Engineer: The target is a GreA/GreB family elongation factor from an unclassified Halomonas, possibly just one domain of it.

Target sequence: MEKIEELAAGAGGDPSVASIDRMIRIVDLSTGERRTYTLTEPGKANPRRGLVSIFSPLGAALLSSKVGEVVKVVMMGFEKEVRIIEVQ

Starting minibinder, 63 residues: SEIDEAERLLREAAKTLSPRLVRSNRRAIREARRRGRPTPEVLGAIKFLRISLEAEREARAAQ

Co-folded model of the target and the binder:
């Protein structure tokens, strides 16, 4: 338990902030559709599995956002507004 | 140029980024230089590096 708490504190992270290696759930504010992505380094990206590169337009837009925030993202060539609803 | 900008940002951010993230950014920069023009990956790297540096400045300001 001590190690886990130290790693969380050492991660320098608010657990509600979208960061690398975390799973991010969003909702499209115009359609209500929910989508789940994991932010990864480019070499691990796999869109079929929801693994999105932090260097991609979508990944960069989600990086550093917090649960509850509305973010503009580009998906499939269209600009959309999404809300971050969960970060794990 | 965007490639030069990414390299400048990486030199500063490398002081605090993990080695794997440093390598990922270097690879994006190297590829753009090999092609002789900016790539989508190096443009994304610039965004990532700017976010990382801003977070570091904010963390230091809170000390």
């Amino acid at each position: 338990m001590e190690k886990i708490e130290e790693l969380a504190a050492g991660a320098g992270g608010d657990p509600s902030v979208a960061s690398i290696d975390r799973m991010i759930r969003i909702v499209d504010l115009s359609t209500g559709e929910r989508r789940t992505y994991t932010l990864t380094e480019p070499g691990k990206a796999n869109p079929r599995r929801g693994l999105v590169s932090i260097f991609s337009p979508l990944g960069a837009a989600l990086l550093s956002s917090k649960v509850g925030e509305v973010v503009k993202v580009v998906m499939m060539g269209f600009e959309k507004e999404v809300r971050i609803i969960e970060v794990q | 140029s965007e490639i030069d900008e990414a390299e400048r940002l990486l030199r500063e951010a490398a002081k605090t980024l993990s080695p794997r993230l440093v390598r990922s950014n270097r690879r994006a920069i190297r590829e753009a230089r090999r092609r002789g023009r900016p790539t989508p990956e190096v443009l994304g790297a610039i965004k990532f590096l700017r976010i990382s540096l801003e977070a570091e400045r904010e963390a230091r300001a809170a000390q």

Which site are we discussing?

Analyst: It includes the target's helical residues I4, E5, L7, A8, P57 and A60, and loop residues E41, I54, F55, L63 and S64. All structures and outcomes here are model predictions, so experiments might show something different.

Engineer: The first round is G44N+F48Y, in the binder's third helix. The starting design has no reliable placement, so neither old residue has known contacts. Keep, cut, or indifferent?

Analyst: Cut; predicted binding worsens. These more polar side chains leave the placement uncertain, so contacts offer no explanation.

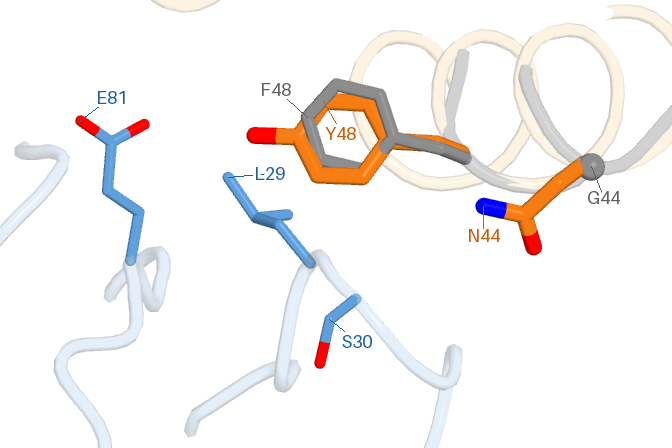
G44N+F48Y near target L29, S30 and E81, with the old binder laid onto the new pose; close-ups show old side chains gray, new ones orange and target residues blue. Throughout, dashed lines are the polar contacts of just the one model drawn; the description keeps to bonds found in a majority of the models.

Engineer: S24D+F48T adds a charge to helix 2 and removes the aromatic ring, again with no known contacts. Is it worse than the start?

Analyst: Yes, it is predicted to be worse. It also finds no settled position, and the cause is unclear.

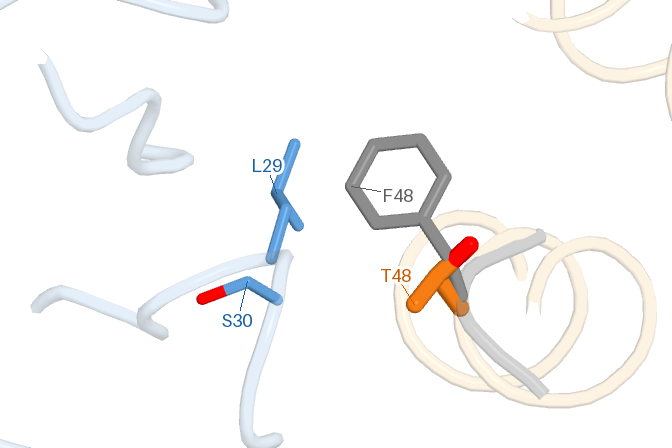
F48T near target L29 and S30, with the old binder laid onto the new pose.

Engineer: Does A45L+F48M, at two helix 3 positions without established contacts, enhance binding?

Analyst: No, modelled binding is diminished and the placement stays unresolved. Three replacements for F48 have now fared worse, though each has a companion change.

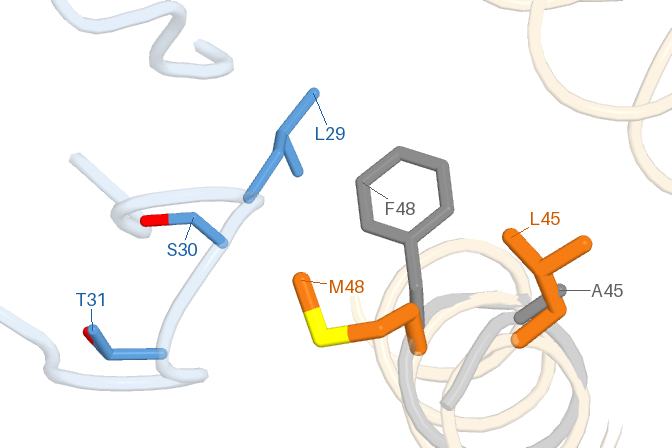
A45L+F48M near target L29, S30 and T31, with the old binder laid onto the new pose.

Engineer: N25S+E41D shortens one side chain in helix 2 and another in helix 3, neither with a known partner. Does it lose or gain affinity?

Analyst: It gains predicted affinity and becomes the best design so far. The binder now docks convincingly, with S25 and D41 both grazing target F55. Shorter side chains may let the helices approach that ring, but neither change can be credited alone.

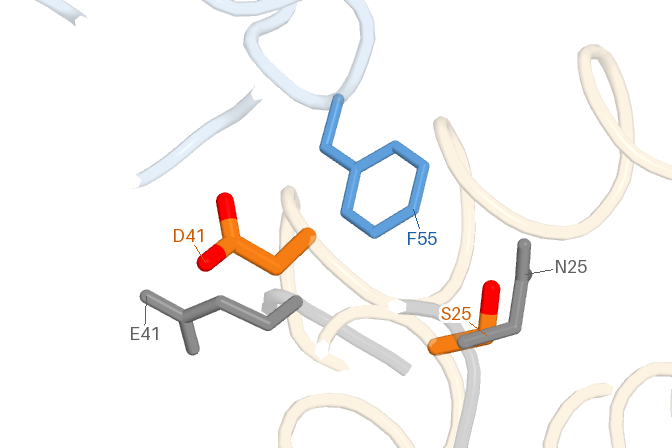
N25S+E41D beside target F55.

Engineer: Now R20Y+F48W. R20, in helix 2, forms salt bridges with target D21 and E41, though it lies near the positive K44. F48 rests against target I54, F55 and L63. What's your call?

Analyst: Cut; predicted binding worsens sharply, and the docking becomes unreliable. Tryptophan may be too large for that hydrophobic patch, or tyrosine may suit the charged surface poorly.

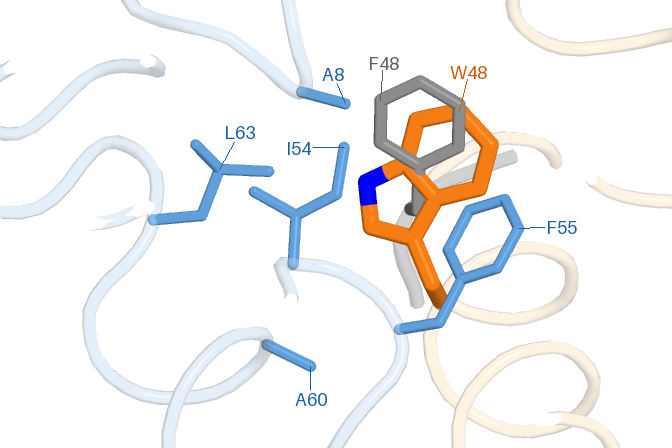
F48W among target A8, I54, F55, A60 and L63.

Engineer: In D41V+S52T, both in helix 3, the old aspartate grazes target F55 and the serine grazes target I4 and A8. Is this worse than the best design so far?

Analyst: Yes, worse in the prediction, with no dependable pose. Both new residues branch close to the backbone, which can strain a helix or crowd a close approach.

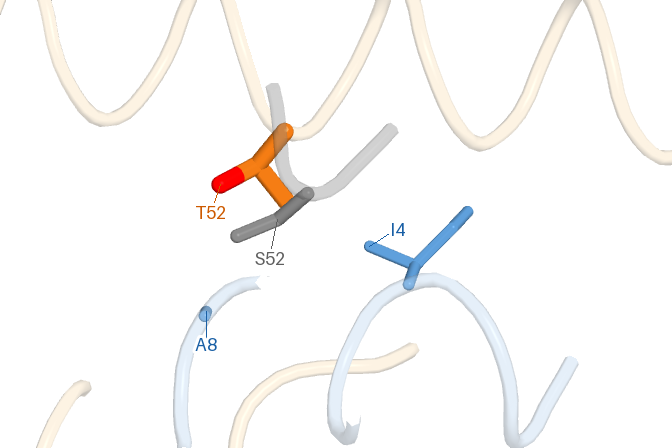
S52T beside target I4 and A8.

Engineer: G44T+E56Q is also in helix 3. G44 lightly touches target I54, F55 and A60, while E56 lies against target I4. Is binding enhanced?

Analyst: No, computed binding is greatly diminished, and the binder loses its defined position. Glycine may leave room that threonine would overfill, although the lost charge at 56 could also matter.

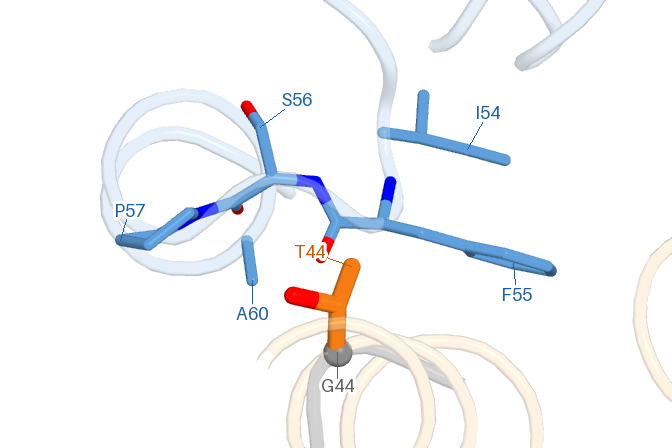
G44T near target I54, F55, S56, P57 and A60, with the variant laid onto the earlier design's pose.

Engineer: Next is A14R+A45M. A14, in helix 1, has no consistent target contact, and A45 sits against target F55. Loss or gain?

Analyst: A gain in predicted affinity, so both are carried forward. R14 has no consistent contact either, while M45 stays on F55, where a flexible hydrophobic chain could mould to the ring. Elsewhere, binder T16 gains a backbone hydrogen bond with target I4, binder L21 meets target E41, and F48 reaches target E5, while I51 leaves target A8. The benefit may come from this broader adjustment.

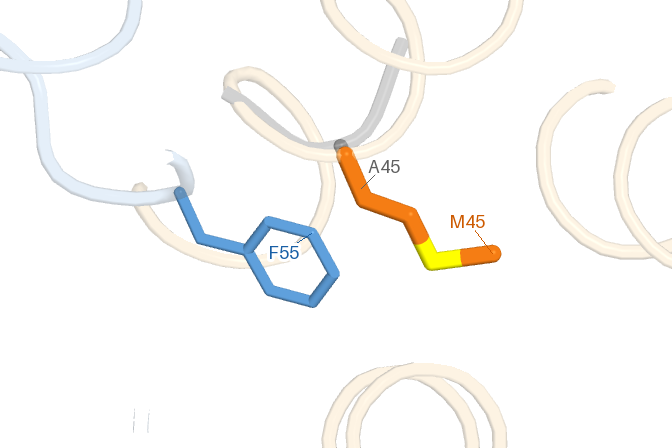
A45M beside target F55.

Engineer: V42L+I51L changes helix 3. V42 makes no lasting target contact, and I51 nestles against target L63 and S64. Keep, cut, or indifferent?

Analyst: Keep; predicted binding improves, making this the best design so far. L42 still has no regular partner and L51 keeps the same two, so contacts don't explain it. Leucine's greater preference for helices might contribute.

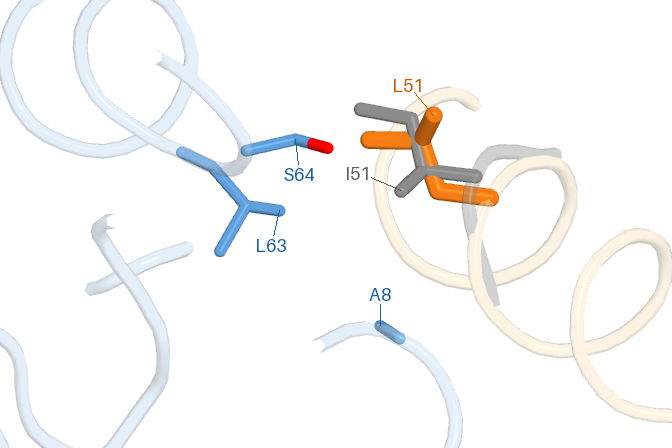
I51L near target A8, L63 and S64.

Engineer: Then T16Y+M45Q. T16, in the loop after helix 1, touches target I4 and bonds to it backbone to backbone. M45 covers target F55. Is this one worse?

Analyst: Yes, far worse in the model. Q45 still touches F55, but Y16 only brushes I4 and the backbone bond is gone. Binder L17 also loses target I4, and binder S18 loses target K3 and its hydrogen bond to target E5. Tyrosine probably dislodges the loop, though the more polar Q45 may cost something too.

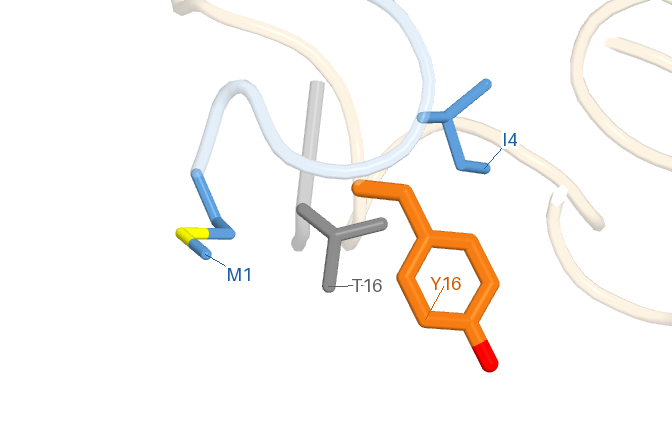
T16Y beside target M1 and I4.

Engineer: Does D41V+L53D enhance binding? In helix 3, D41 now rests on target F55, and L53 on target I4.

Analyst: No, predicted binding falls steeply, with no trustworthy placement. Aspartate is a poor match for the hydrophobic I4. D41V has also appeared in two losing pairs, so either change could be responsible.

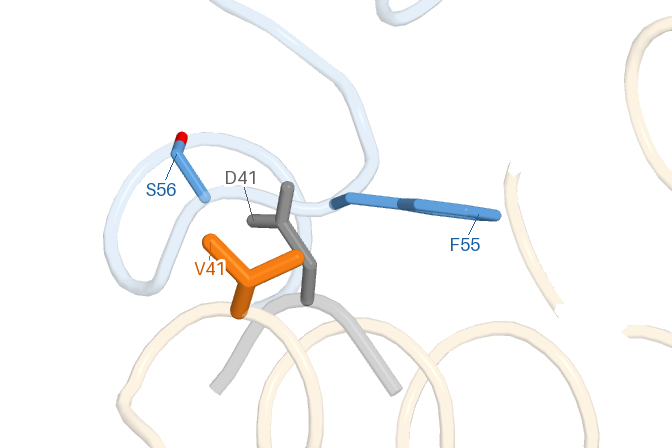
D41V near target F55 and S56.

Engineer: Consider A13R+R20L. A13, in helix 1, just reaches target I4. R20 lies against target E41 and salt-bridges to it, still near target K44. Does affinity rise or fall?

Analyst: Predicted affinity falls a long way, and the pose becomes uncertain. Leucine cannot hydrogen-bond to E41, and a long arginine at 13 may crowd I4.

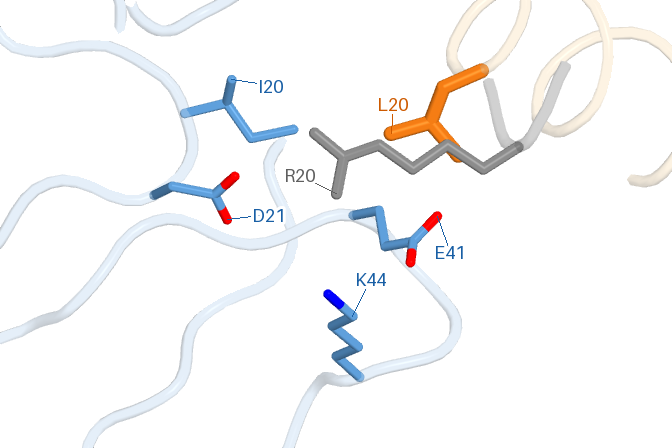
R20L near target I20, D21, E41 and K44.

Engineer: In L17Y+L21V, the loop's L17 contacts target I4 and E5, while L21 in helix 2 contacts target E5 and E41. Your call?

Analyst: Cut; modelled binding is much worse, with no clear docking. Tyrosine may overcrowd the loop, while valine may be too short to span the two glutamates.

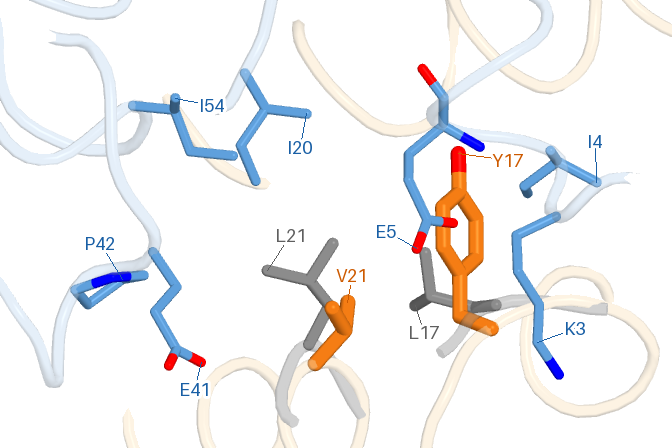
L17Y+L21V near target I4, E5, I20 and E41, with the variant laid onto the earlier design's pose.

Engineer: R20S+L51V shrinks two residues. R20 has its salt bridge to target E41, near target K44, and L51 touches target L63 and S64. Is it worse than the best design so far?

Analyst: No, it is predicted to be better, and both changes stay. S20 hydrogen-bonds to E41, and V51 keeps only L63. Binder S18 also loses its contact with target K3. The salt bridge appears dispensable: serine may satisfy E41 while avoiding repulsion from K44. Tyrosine and leucine also remove the charge, but are bulkier and more hydrophobic. The share due to V51 is unknown.

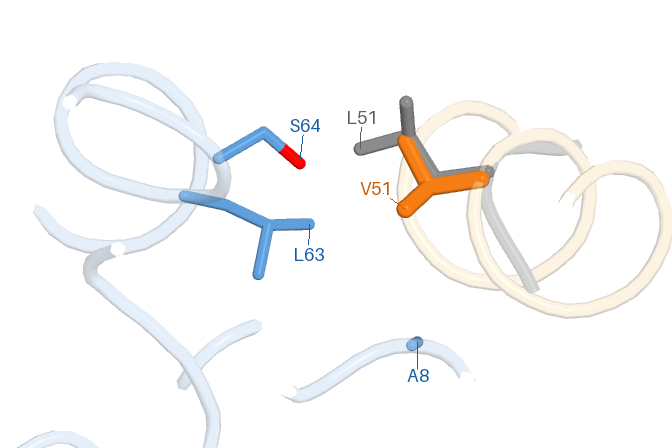
L51V near target A8, L63 and S64.

Engineer: Now L21F+M45L. Binder L21 fits against target E5, I20 and E41, and M45 against target F55. Is binding enhanced?

Analyst: No, it is expected to be far weaker, and the placement is no longer reliable. Position 21 may need leucine's size, since smaller and larger replacements both appear in losing pairs. Leucine at 45 may also adapt to F55 less readily than methionine.

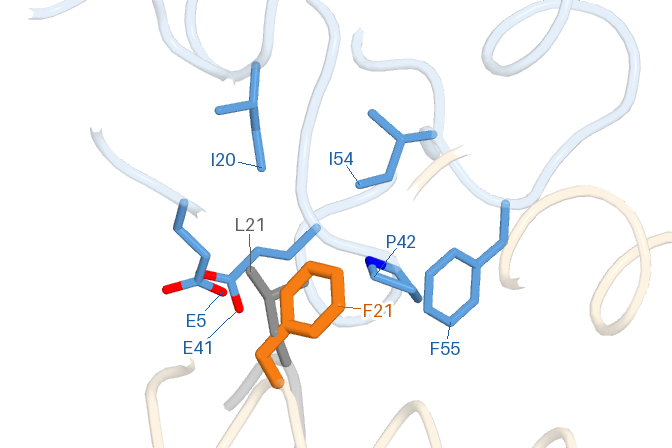
L21F among target E5, I20, E41, P42, I54 and F55.

Engineer: With A13D+L17V, the old alanine skims target I4 and the old leucine presses against it. Loss or gain?

Analyst: A large loss of predicted affinity. The binder shifts, and neither new residue holds a target contact. T16 loses both its packing and its backbone bond with target I4, and S18 loses its backbone bond to target E5. A shorter side chain at 17, or a charge beside I4, probably unseats the loop.

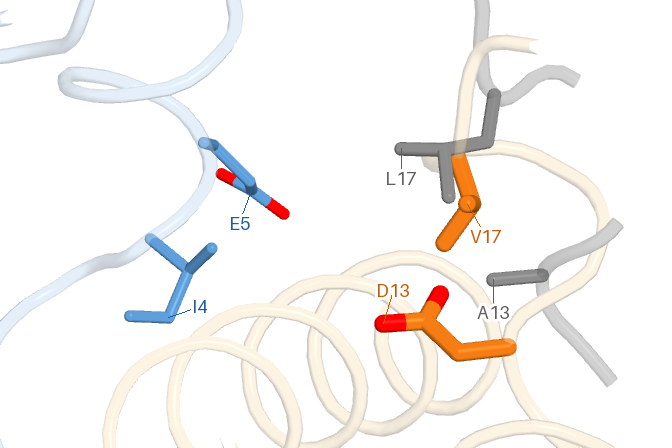
A13D+L17V near target I4 and E5.

Engineer: Which design is best overall?

Analyst: The one from round 14, carrying A14R+R20S+N25S+E41D+V42L+A45M+I51V. It is predicted to bind far better than the start, with a confidently modelled interface.

Final sequence: SEIDEAERLLREARKTLSPSLVRSSRRAIREARRRGRPTPDLLGMIKFLRVSLEAEREARAAQ

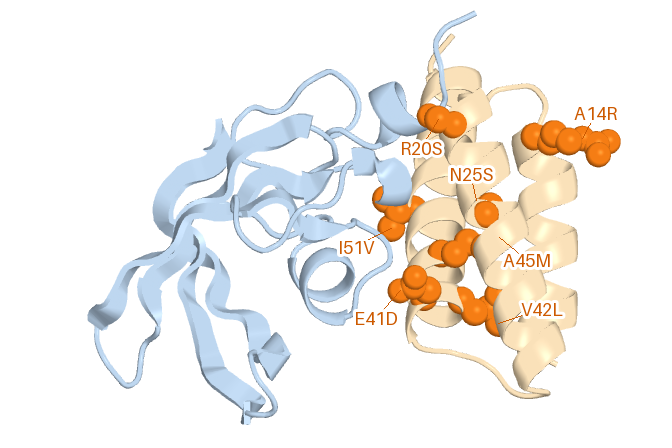
The whole final complex, with the target pale blue, the binder pale orange and side chains that differ from the start as orange spheres.

Engineer: What does this target want from a binder?

Analyst: The predictions favor a closely fitted loop along target I4 and E5, with T16 and S18 making backbone hydrogen bonds and leucine at 17. In helix 2, they favor a small polar residue at 20 for target E41, and leucine at 21 against target E5, I20 and E41.

Helix 3 supplies most of the hydrophobic contact: flexible M45 on target F55, aromatic F48 on target I54, F55 and L63, and aliphatic V51 on target L63. Short D41 also meets target F55, and K47 hydrogen-bonds to the backbone of target A60. S52, L53, A55 and E56 together cover target I4, L7 and A8.

The predictions disfavor bulky rings at binder positions 16, 17, 20 and 21, valine at 17, 21 or 41, new charges at 13 or 53, added bulk at 44 or 52, and replacing F48. Every change comes paired with another, so these preferences remain inferences.